Editing a nanobody against an Rrf2 family regulator

The target is an Rrf2 family transcriptional regulator from Haloarculaceae.

Target sequence: MSSIELTPSQKTILQELINLYRESESAVKGEDIASKVDRNPGTIRNQMQSLKALQLVEGVPGPKGGYKPTATAYDTL

Starting nanobody, numbered sequentially along the chain: DVQLQESGGGLVQAGGSLRLSCAASGSISNFNVLGWWRQAPGKEREFVARISKSGRTLLADSVKGRFTISIDSAENTLALQMNRLKPEDTAVYYCFAVNDNVYWGQGTQVTVSS

Every structure and binding effect described here is predicted by computation, not measured.

Round 1 takes up V102A in CDR3, which is predicted to hurt binding badly. In the baseline, the best design so far, V102 rests against target Q49 and S50. Alanine keeps the backbone hydrogen bond to S50 but no longer reaches Q49, and binder N101 loses its hydrogen bond to target N46. Valine's extra methyl groups probably help seat the loop.

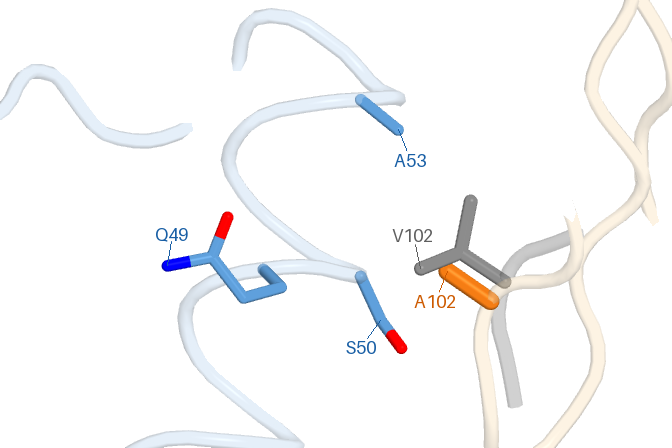
V102A beside target Q49, S50 and A53, with the old side chain gray, the new one orange and target residues blue. Only one of the repeated predictions is pictured each time, with dashes for its possible hydrogen bonds; some don't hold up in repeat predictions, and the text doesn't count them.

Round 2 makes N99R in CDR3, and the binding outlook is likely neutral. Both residues hydrogen-bond to target Q10 through the backbone, which may explain why the side chain matters little. The baseline keeps N99.

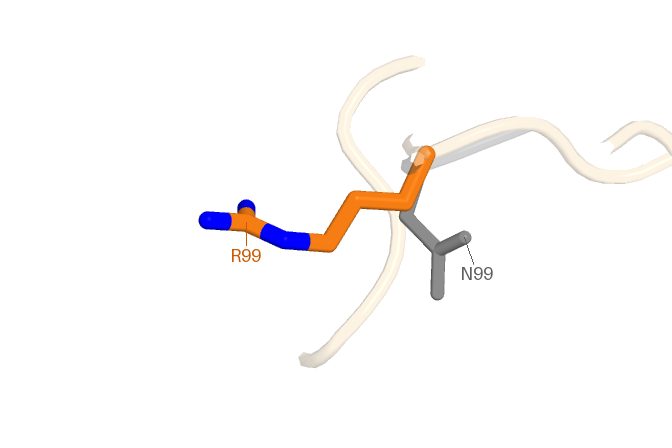
N99R, with no target residue close enough to be drawn.

For F96V in round 3, predicted binding is far lower. The ring of CDR3 residue F96 lies against target A53, which valine hardly reaches, and binder W37 loses its hydrogen bond to the A53 backbone. So small a target side chain seems to need a large partner to cover it.

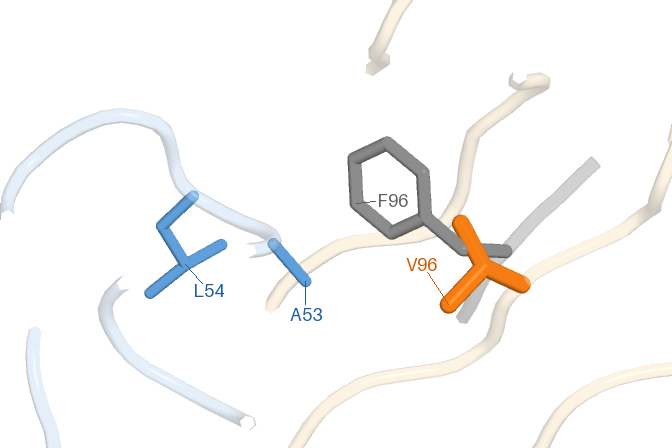
F96V near target A53 and L54.

The round 4 variant, N32S with V33W in CDR1, shows poorer predicted binding. Serine gives up asparagine's packing on target E5 and its hydrogen bond to that residue's backbone. Tryptophan supplies such a bond and still meets target L54, but loses valine's packing on E5. Neither edit can be blamed alone.

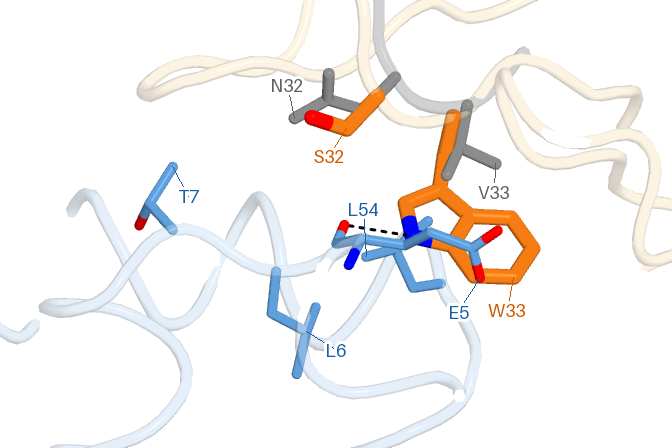
N32S and V33W with target E5, L6, T7 and L54.

It would seem that S52T, in round 5, leaves predicted affinity lower. S52 in CDR2 packs against target E5 and hydrogen-bonds to it, whereas threonine only grazes S3 and E5. The added methyl may keep the hydroxyl from finding its partner.

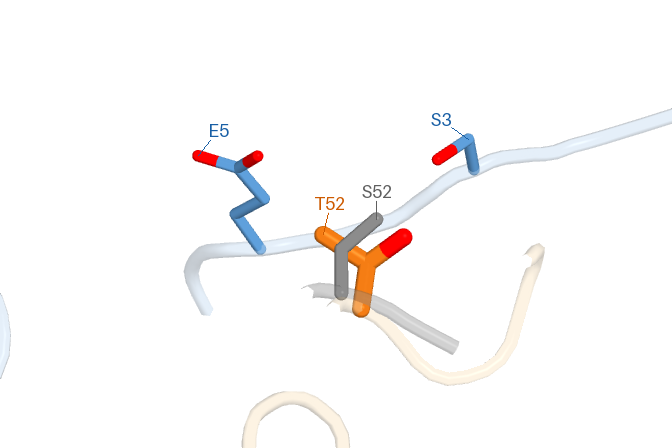
S52T beside target S3 and E5.

In the round 6 prediction, V98I appears to compromise binding severely. This CDR3 valine sits against target L54. Isoleucine keeps that contact and adds target S50, but the bond from binder N101 to target N46 disappears. The larger residue may be displacing a closely fitted loop.

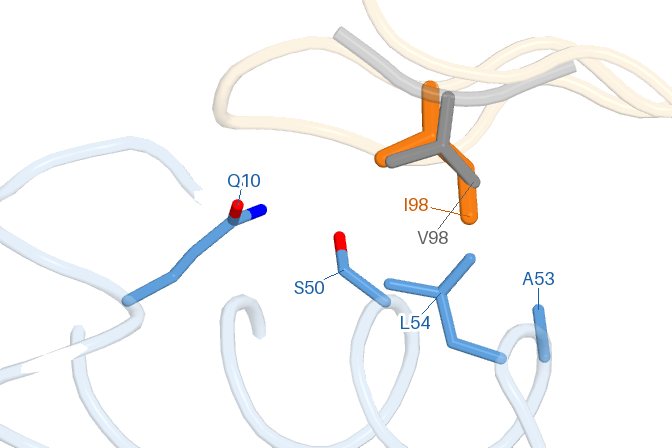
V98I among target Q10, S50, A53 and L54.

Round 7 turns to V33I in CDR1, which is expected to hurt binding. Isoleucine stays on target L54 but trades contact with E5 for I4. That looks like a reasonable hydrophobic pairing, so the contacts do not readily explain the loss.

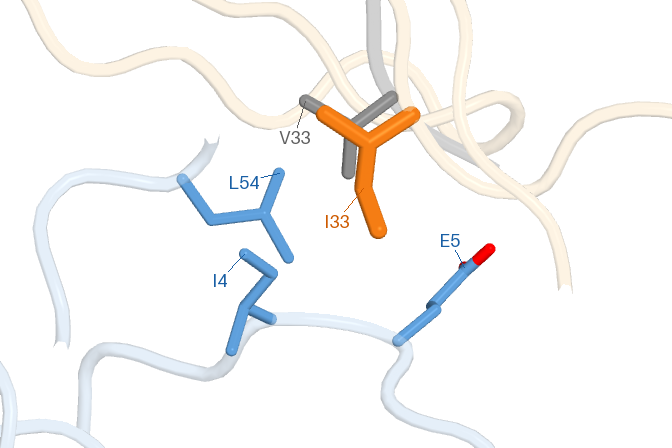
V33I with target I4, E5 and L54.

Round 8 pairs V33L in CDR1 with N101S in CDR3, and the binding outlook is likely very negative. In the baseline, V33 touches target E5 and L54, and N101 hydrogen-bonds to target N46. The variant cannot be placed reliably on the target. Either edit could be responsible, although every larger residue tried at position 33 has appeared in a poorer design.

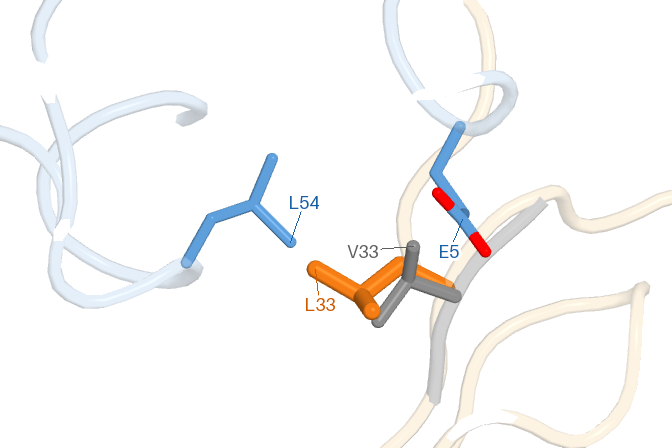
V33L near target E5 and L54, with the variant laid onto the earlier design's pose.

For S52L with R56V in round 9, predicted binding is far lower. These CDR2 edits remove both a hydrogen bond and a salt bridge to target E5, and no dependable complex emerges. Leucine is bulkier than serine and has no hydroxyl, which fits the loss with threonine, but the two effects are not separated here.

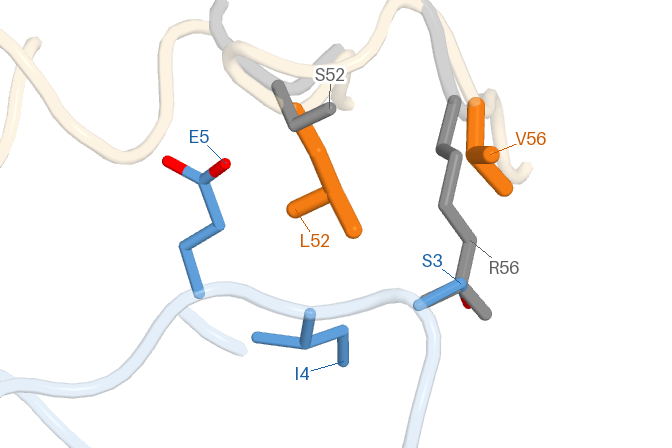
S52L and R56V near target S3, I4 and E5.

The R56N variant of round 10 shows essentially unchanged predicted binding. The salt bridge to target E5 gives way to hydrogen bonds with target S2 and the backbone of S3. The positive charge thus appears dispensable. With no clear gain, the starting design remains the baseline.

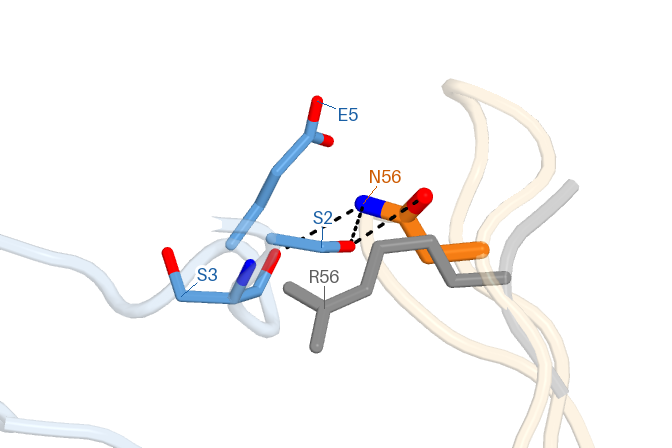
R56N beside target S2, S3 and E5.

It would seem that R56V with D100E, in round 11, leaves predicted affinity higher. Valine drops the salt bridge and packs against target I4, as binder S52 now does too. In CDR3, the longer glutamate keeps the backbone hydrogen bond to target Q47 and also reaches T7. Credit belongs to the pair, and both edits enter the baseline. Since valine is tolerated here, S52L becomes the likelier cause of the loss in round 9.

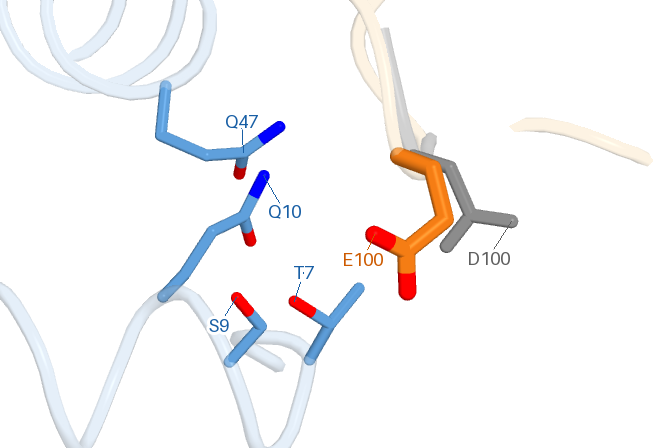
D100E among target T7, S9, Q10 and Q47.

Round 12 tries F96V on this new baseline, and in the prediction it appears to compromise binding severely. With the ring that covers target A53 removed, the model finds no trustworthy placement. The same loss in two backgrounds argues that the ring is a main support.

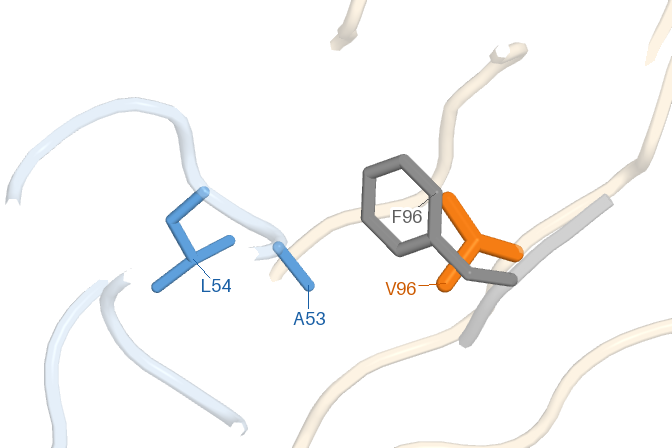
F96V near target A53 and L54.

Round 13 brings together R50G and S52T in CDR2, which are predicted to hurt binding badly. In the baseline, R50 lies along target I4 and L54 and hydrogen-bonds to the L54 backbone, while S52 touches I4. The variant's position is too uncertain to read. Glycine removes a long contacting side chain, but S52T was already unfavorable alone, so the share due to R50G is unknown.

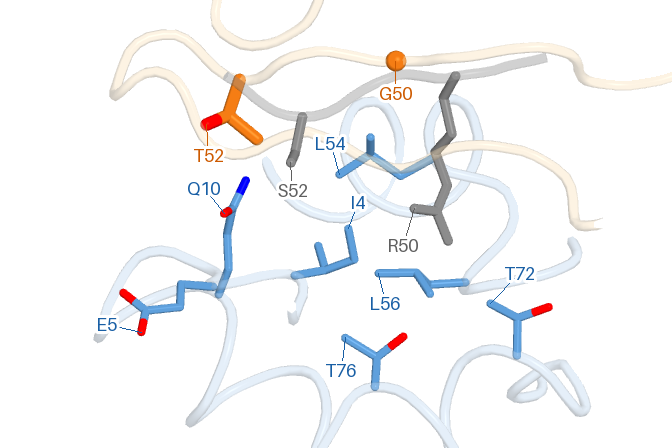
R50G and S52T with target I4, E5, Q10, L54, L56, T72 and T76.

Round 14 makes L58N in CDR2, and the binding outlook is likely positive. Leucine only brushes target T72, and asparagine only brushes S3, so the benefit is probably indirect. Binder R50 leaves target L54 and hydrogen-bonds to S3 and Q55, binder W37 gains packing on Q55, and binder S52 lets go of I4. A smaller, polar neighbor may allow the arginine to settle differently. L58N joins the baseline.

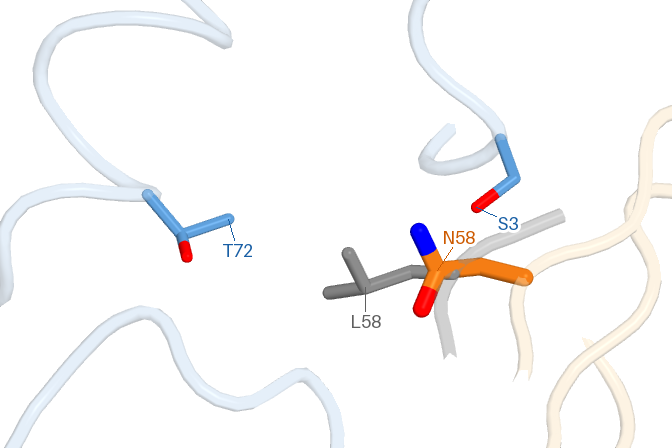
L58N with target S3 and T72.

For E100H in round 15, predicted binding is lower. Histidine preserves the backbone bond to target Q47 but loses the packing on T7. Farther away, binder V33 loses target I4, and binder R50 and S52 lose contacts with S3. The ring seems a poor substitute for glutamate's flexible chain.

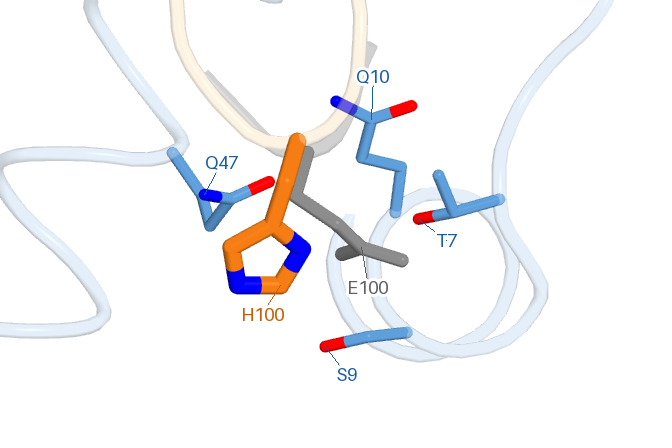
E100H among target T7, S9, Q10 and Q47.

The E100D variant of round 16 shows poorer predicted binding. Aspartate touches target T7 and even hydrogen-bonds to it, but its backbone bond goes to target S50 instead of Q47, and the same distant contacts with I4 and S3 vanish. Because the charge is unchanged, this reversal suggests that glutamate's length matters, perhaps by reaching T7 without shifting the binder. E100 stays.

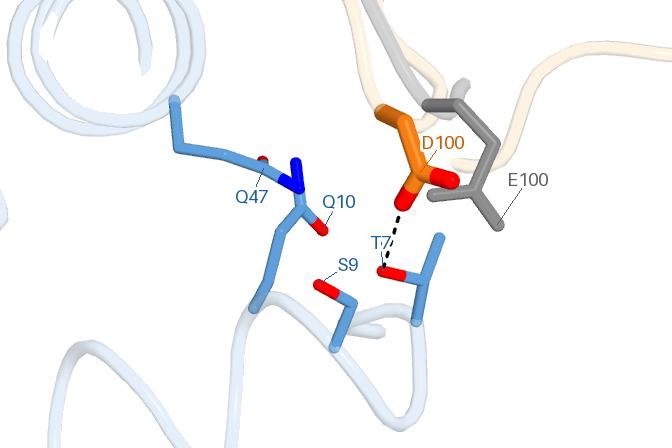
E100D among target T7, S9, Q10 and Q47.

It would seem that V56G, in round 17, leaves predicted affinity higher. In the baseline, this CDR2 valine packs against target M1, S2 and S3, which glycine scarcely touches. In exchange, binder S52 hydrogen-bonds to target E5 and the S2 backbone, and binder R50 packs on S3. Removing the side chain may let the target's N-terminus settle against these neighbors. The edit is kept.

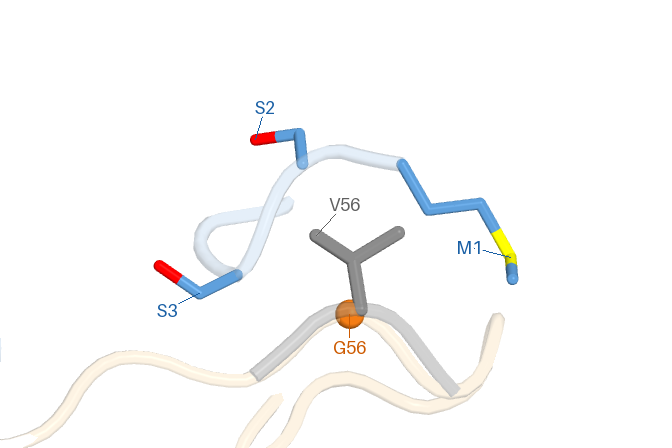
V56G beside target M1, S2 and S3.

The best design carries R56G, L58N and D100E relative to the start. It is predicted to bind far better, and its interface is modelled with confidence.

Final sequence: DVQLQESGGGLVQAGGSLRLSCAASGSISNFNVLGWWRQAPGKEREFVARISKSGGTNLADSVKGRFTISIDSAENTLALQMNRLKPEDTAVYYCFAVNENVYWGQGTQVTVSS

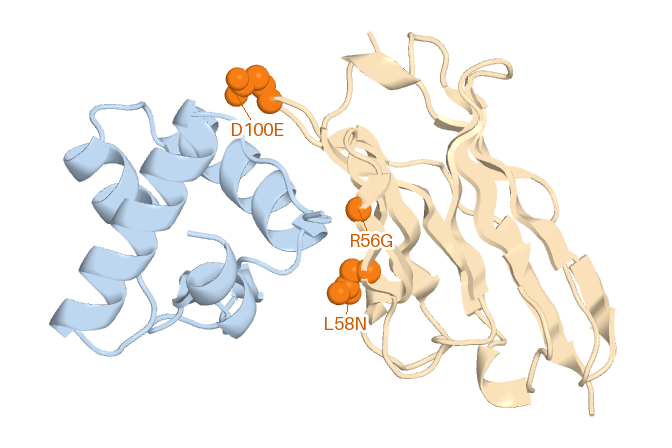
The whole final complex, with the target pale blue, the binder pale orange and side chains that differ from the start as orange spheres.

The predictions favor a binder that fits two parts of this target. On the helical patch from Q49 to L54, they favor close hydrophobic packing: an aromatic ring at binder position 96 over target A53, flanked by framework W37 and W104, and valines at 33, 98 and 102. Binder N99, E100 and V102 attach CDR3 through backbone hydrogen bonds to target Q10, Q47 and S50. Position 99 tolerates arginine, while position 100 does best with glutamate reaching target T7.

Along the target's N-terminal stretch, the predictions favor small hydrogen-bonding residues, with binder S52 and S54 meeting target E5 and binder R50 bonding to target S3 and Q55. Glycine at 56 and asparagine at 58 appear to help by letting their neighbors engage, and a salt bridge from 56 to E5 is unnecessary. The changes to avoid are shrinking binder position 96 or 102, enlarging 33, 52 or 98, and replacing E100 with aspartate or histidine.